A tryptophan, bearing the largest of the amino acid side chains, sits in a loop at the binding site of the target, a DUF4276 family protein from Cystobacterineae. The binder was a 75-residue minibinder that met this site with two helices. All structures and effects on binding were computed, not measured.

Target sequence: MVCEAPADRDTACLLADRVLLAEIDWLDAGLLDLHRRWRGLKPAESYLRWGSVSDTATQAGLKGIFGHFAGEAGAHDALAARKALLLLATSQEPPDAVMLIRDSDTDSNRRKGLEQARDDRSWPFEVVIGVAEPKRECWVLAGFDARGNEVETLRAVEQRLSFHPVRDAHRLTAREHGAKNDAKKALDELTSGNSERELECLRETPLETLQSRGEQVRLTRFLAEVRERLVPVVGGSKRSG

Starting binder sequence: SLDAAIAFVQRAIRRVKRAFREALRLELENQDSPGFTDDIKQAFDDFYEGAAALLRRLQAILNALRRERARRARQ

Predicted structure:
Amino acid sequence: MVCEAPADRDTACLLADRVLLAEIDWLDAGLLDLHRRWRGLKPAESYLRWGSVSDTATQAGLKGIFGHFAGEAGAHDALAARKALLLLATSQEPPDAVMLIRDSDTDSNRRKGLEQARDDRSWPFEVVIGVAEPKRECWVLAGFDARGNEVETLRAVEQRLSFHPVRDAHRLTAREHGAKNDAKKALDELTSGNSERELECLRETPLETLQSRGEQVRLTRFLAEVRERLVPVVGGSKRSG
Amino acid sequence: SLDAAIAFVQRAIRRVKRAFREALRLELENQDSPGFTDDIKQAFDDFYEGAAALLRRLQAILNALRRERARRARQ
Repeated sequence: MVCEAPADRDTACLLADRVLLAEIDWLDAGLLDLHRRWRGLKPAESYLRWGSVSDTATQAGLKGIFGHFAGEAGAHDALAARKALLLLATSQEPPDAVMLIRDSDTDSNRRKGLEQARDDRSWPFEVVIGVAEPKRECWVLAGFDARGNEVETLRAVEQRLSFHPVRDAHRLTAREHGAKNDAKKALDELTSGNSERELECLRETPLETLQSRGEQVRLTRFLAEVRERLVPVVGGSKRSG
Repeated sequence: SLDAAIAFVQRAIRRVKRAFREALRLELENQDSPGFTDDIKQAFDDFYEGAAALLRRLQAILNALRRERARRARQ
């Protein structure tokens, strides 16, 4: 798992686990921990943070190998991803798969950079890419179904935004915290800042509903990446491997 | 036995991953050396491609064995 923060790890791991349980017929929740383990670089870590990749690569002696992407669209993201993949590939226990999870922050080249690193060479693991458009909170919003007094809150948030915050969550493009179109603000308004209510959106909303709503926030694409690249690693269909 | 076959395939996967890791370390240590020719670079890249393909095949075998084990456990 490579991501920016614990919230990204929790979102991506939860969604991936739901896809694994849906796609692998002999797997149930009681057996899940026997067949996959989410981790970062070191055994005690739960994720590798994007912000620490360059310093960690330097400390591991991975210098001077990163110039291949200069001048290409997404080159900075490609270099960061290549460093992360090399760290994992040269680690004491290389993983069976890697999830690269990042917010696009409206950078249309971000996913392209991550894909360049995945495609640059053969890796000893599958690489799953998840880029939230524009932010992780927009994946959570795709799972939001208003209930009780949230129905009135949703209408008020929609009026404030002039667009639907669930169906059109991809339009929540503000980078400044607390701005009109801030994804975190919209999510906090709808959930009353309740972290368990946020997890319910990802845990309880049917995968089919997340897929139908998630196209523009690129959640649909992440779920497809998990099916195509992660399911075969854990024990999925022979047809996909 | 089926468990023995699973353990054998898992060991094979670990051995290929170790070989991949050692090839990566060797390339990184020598890539700036005067004798690190384009032919040597290509040989490393061919190795990575072959090892990755082998890992995919071994994983497919492991998945088939795990499915069969799960099927037998339901009987």

## Variant 1: F20Q

Phe20, in the binder's first helix, lay against the target's Ser122, Trp123 and Pro124. Replacing it with glutamine gave a large predicted loss. Gln20 reached only Pro124, and binder Lys17 lost its hydrogen bond to the Pro94 backbone, although binder Arg66 gained one to Val234. A flexible amide probably could not cover this loop as a flat ring did.

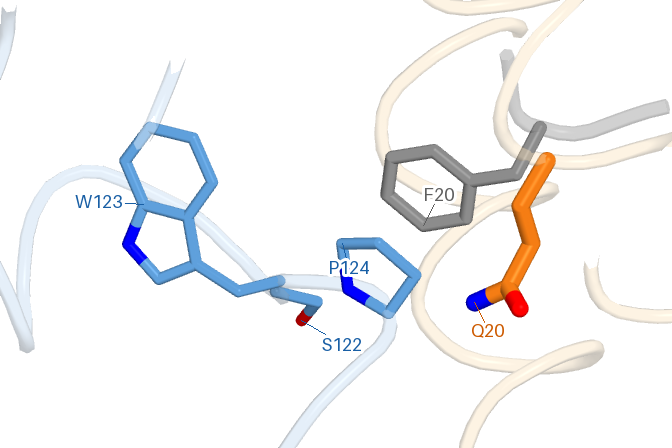
F20Q beside target Ser122, Trp123 and Pro124, with the old side chain gray, the new one orange and target residues blue. Here and below, any dashes link polar atoms that lie close in one sampled model; only those that persist from model to model count as bonds in the text.

## Variant 2: R66K

Arg66, in the second helix, only grazed the target's Trp26, His35 and Val234. The lysine variant was predicted to bind better and became the best design so far. Lys66 rested against Trp26, suggesting that its slimmer side chain settled on the indole ring more readily than arginine's did.

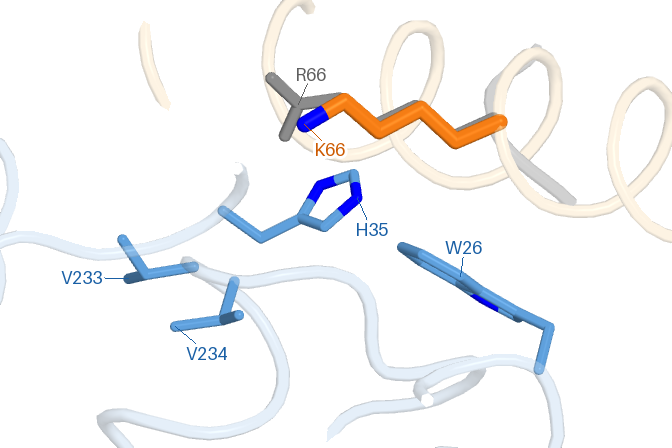
R66K with target Trp26, His35, Val233 and Val234.

## Variant 3: R72Q

Arg72, near the end of the second helix, had no lasting contact with the target. Glutamine left predicted binding about the same and was not kept. It too stayed clear of the target, which probably explains why the charge mattered little.

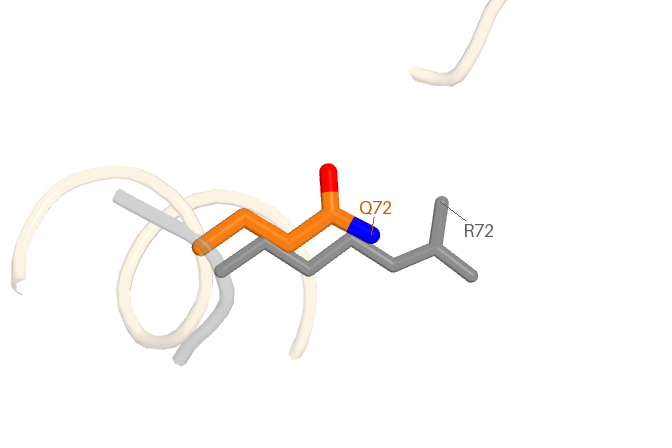
R72Q, with no target residue near enough to draw.

## Variant 4: K66G

The recently introduced Lys66 leaned on the target's Trp26. Its replacement by glycine was computed to be strongly unfavorable. Gly66 made no stable contact, so the loss likely reflected an uncovered tryptophan, perhaps compounded by glycine's tendency to loosen helices.

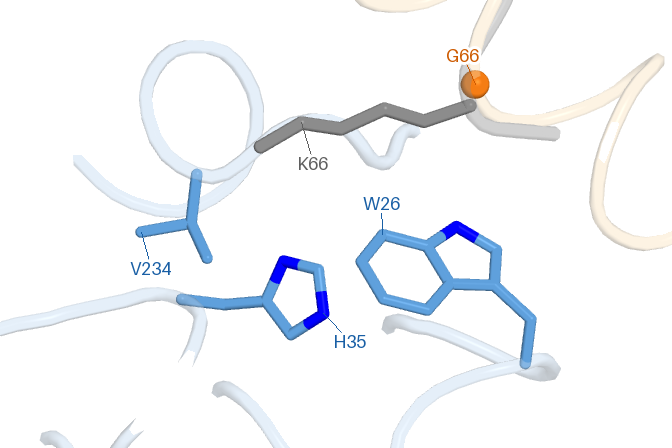
K66G with target Trp26, His35 and Val234.

## Variant 5: E49R

Glu49, in the second helix, brushed the target's Ser122. Reversing its charge with arginine made no appreciable predicted difference, and glutamate stayed. Arg49 touched Ser122 just as lightly, consistent with a position on the rim of the interface.

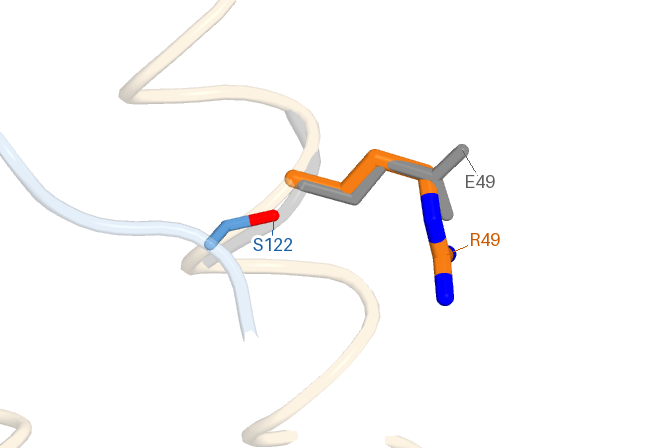
E49R beside target Ser122.

## Variant 6: F20Y

Tyrosine added a hydroxyl to the Phe20 ring that covered the target's Ser122, Trp123 and Pro124. Predicted binding was essentially unchanged, so Phe20 remained. Tyr20 preserved the packing and hydrogen-bonded to the Ser122 backbone, while binder Lys17 and Ala52 gained packing against Pro94 and Ser122, respectively. Set beside the glutamine variant, this suggested that the ring was what mattered.

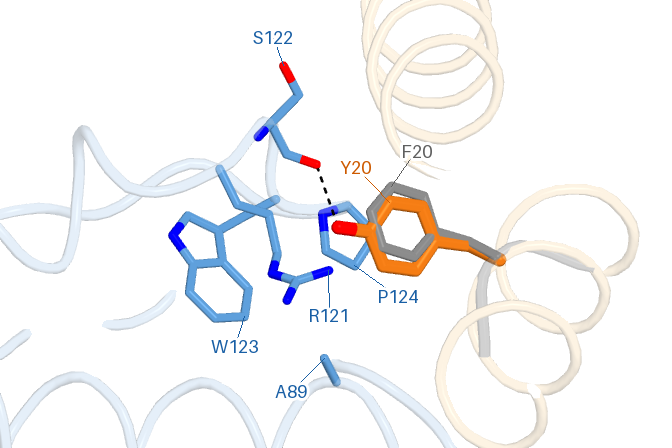
F20Y with target Ala89, Arg121, Ser122, Trp123 and Pro124.

## Variant 7: L2V

Leu2, at the start of the first helix, lay outside the interface. Shortening it to valine was computed to be neutral, and the replacement was dropped. Val2 likewise had no steady partner on the target.

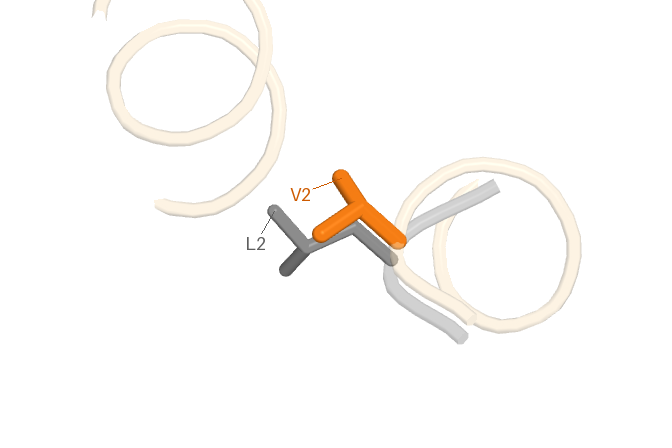
L2V, with no target residue within drawing range.

## Variant 8: Y48E

Tyr48, in the second helix, packed against the target's Arg121. The glutamate variant was predicted to bind about equally well and was set aside. Glu48 formed a salt bridge with the same arginine, so charge pairing may simply have compensated for the lost ring.

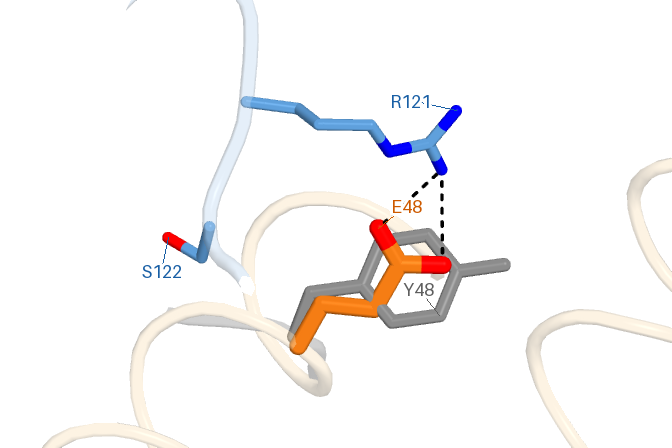
Y48E with target Arg121 and Ser122.

## Variant 9: Q59V

Gln59, in the second helix, lay against the target's Val233 and hydrogen-bonded to its backbone. Valine brought neither a predicted gain nor a loss and was not adopted. Val59 retained the packing without the bond, while binder Asn63 picked up a hydrogen bond to that backbone, possibly making up the difference. Binder Arg21 also slipped off Pro94.

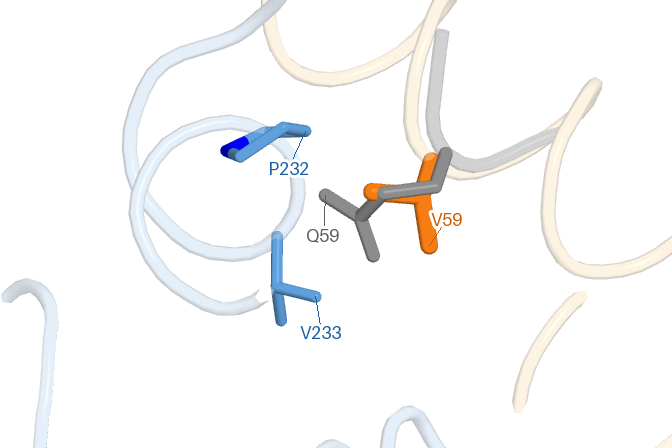
Q59V with target Pro232 and Val233.

## Variant 10: D32E

Asp32, in a binder loop, made no persistent target contact. Lengthening it to glutamate had little computed effect, and aspartate was retained. Glu32 just reached the target's Gly64, apparently too lightly to matter.

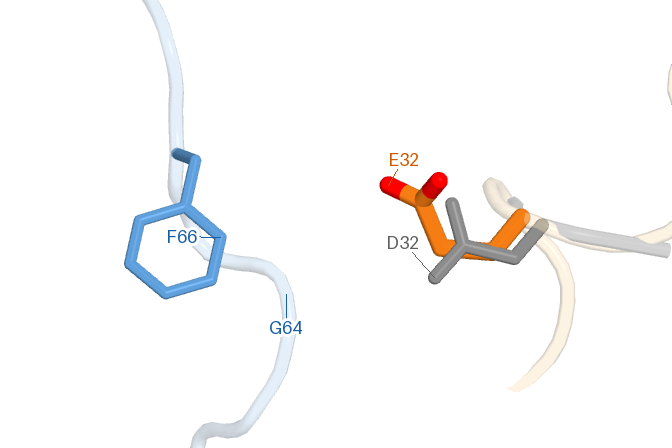
D32E near target Gly64 and Phe66.

## Variant 11: K17L

Lys17, in the first helix, formed a salt bridge with the target's Asp96 and a hydrogen bond to the Pro94 backbone. With leucine there, the design was a poorer predicted binder. Leu17 gave up both interactions and lay against Pro124 instead, while binder Phe20 lost touch with Ser122. The new nonpolar contact seemingly could not repay the loss of an amine suited to both a carboxylate and a backbone carbonyl.

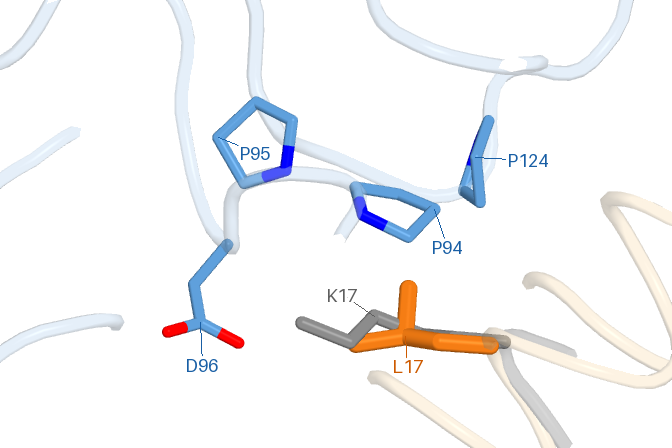
K17L with target Pro94, Pro95, Asp96 and Pro124.

## Variant 12: Q59H

Gln59, still packed against and hydrogen-bonded to the target's Val233, was next replaced by histidine. The result was a predicted gain, and this variant, which also carried Lys66, became the best design so far. His59 preserved both interactions and additionally packed against Asp96. Its ring probably helped by reaching a second part of the site, which neither glutamine nor valine had done.

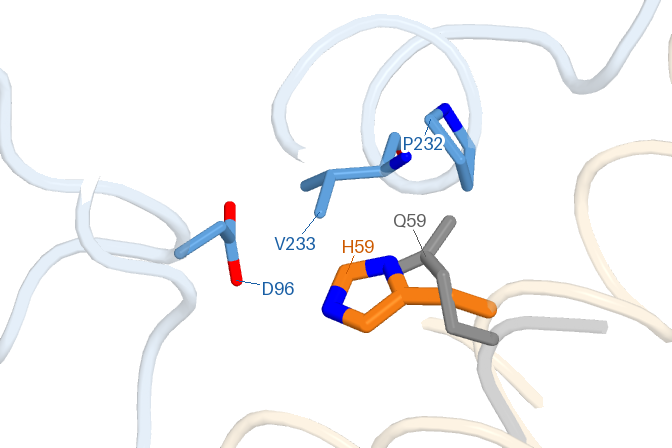
Q59H with target Asp96, Pro232 and Val233.

## Variant 13: L24V

Leu24, in the first helix, rested on Leu86 and Thr90 of a target helix. The smaller valine was predicted to bind about as well, and leucine stayed. Val24 touched only Thr90, but binder Arg21 gained contact with Ala89, which may have offset the shorter reach.

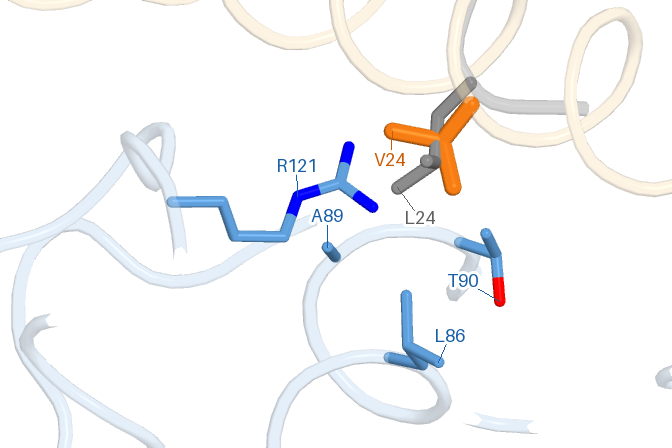
L24V with target Leu86, Ala89, Thr90 and Arg121.

## Variant 14: F20Y

Tyrosine was tried again in place of Phe20, the ring over the target's Ser122, Trp123 and Pro124, now with His59 present. Once more the replacement was computed to be neutral and was not kept. The Ser122 hydrogen bond and binder Ala52's contact with that serine reappeared, while binder Tyr48 left Arg121. The new bond may have gained little over bonding to water.

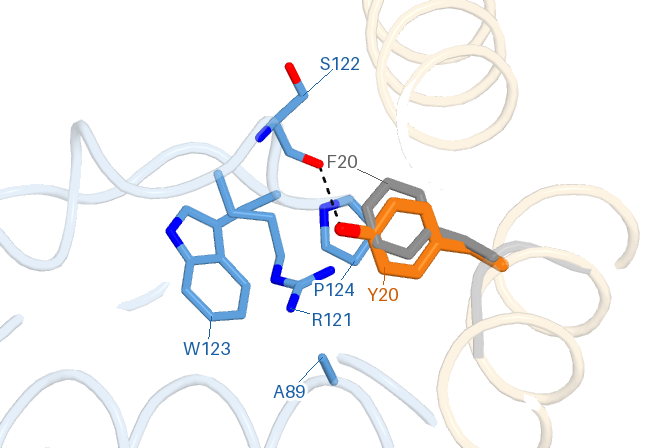
F20Y in the His59 design, with target Ala89, Arg121, Ser122, Trp123 and Pro124.

## Variant 15: E27Q

Glu27, in the first helix, formed a salt bridge with the target's Arg121. Removing its charge with glutamine left predicted binding at about the same level, and glutamate remained. Gln27 scarcely met Arg121, implying that this bridge contributed little.

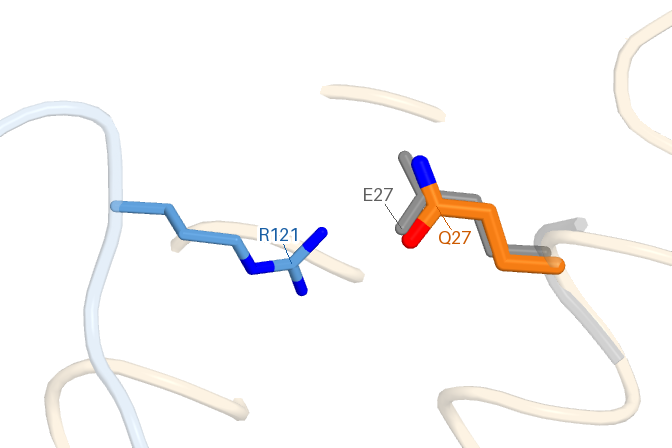
E27Q beside target Arg121.

## The final design

The best design overall carried Q59H/R66K and was a far better predicted binder than the starting design. In its confidently modelled interface, Lys66 packed against the target's Trp26 and His35 and also hydrogen-bonded to His35.

Final binder sequence: SLDAAIAFVQRAIRRVKRAFREALRLELENQDSPGFTDDIKQAFDDFYEGAAALLRRLHAILNALKRERARRARQ

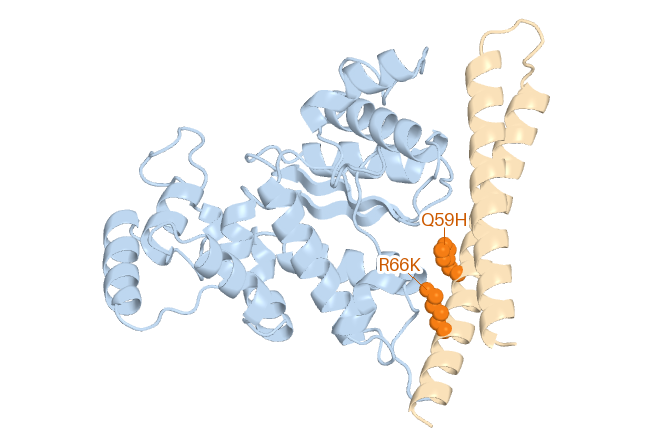
The final complex, with the target pale blue, the binder pale orange and the side chains that differ from the start as orange spheres.

On the binder's first helix, the predictions favored an aromatic ring at position 20 over the target's Ser122–Pro124 loop, and lysine at 17 facing Asp96 and the Pro94 backbone. On the second, they favored histidine at 59, spanning Asp96 and Val233, and lysine at 66 against Trp26. Binder Arg21, Arg25, Asn63 and Arg67 hydrogen-bonded to the target's backbone, but were never varied. Positions 24, 27 and 48 tolerated the replacements tried, as did the peripheral positions 2, 32, 49 and 72. The predictions argued against trading the lysine at 17 for leucine and, most strongly, against giving up the ring at 20 or removing the side chain at 66.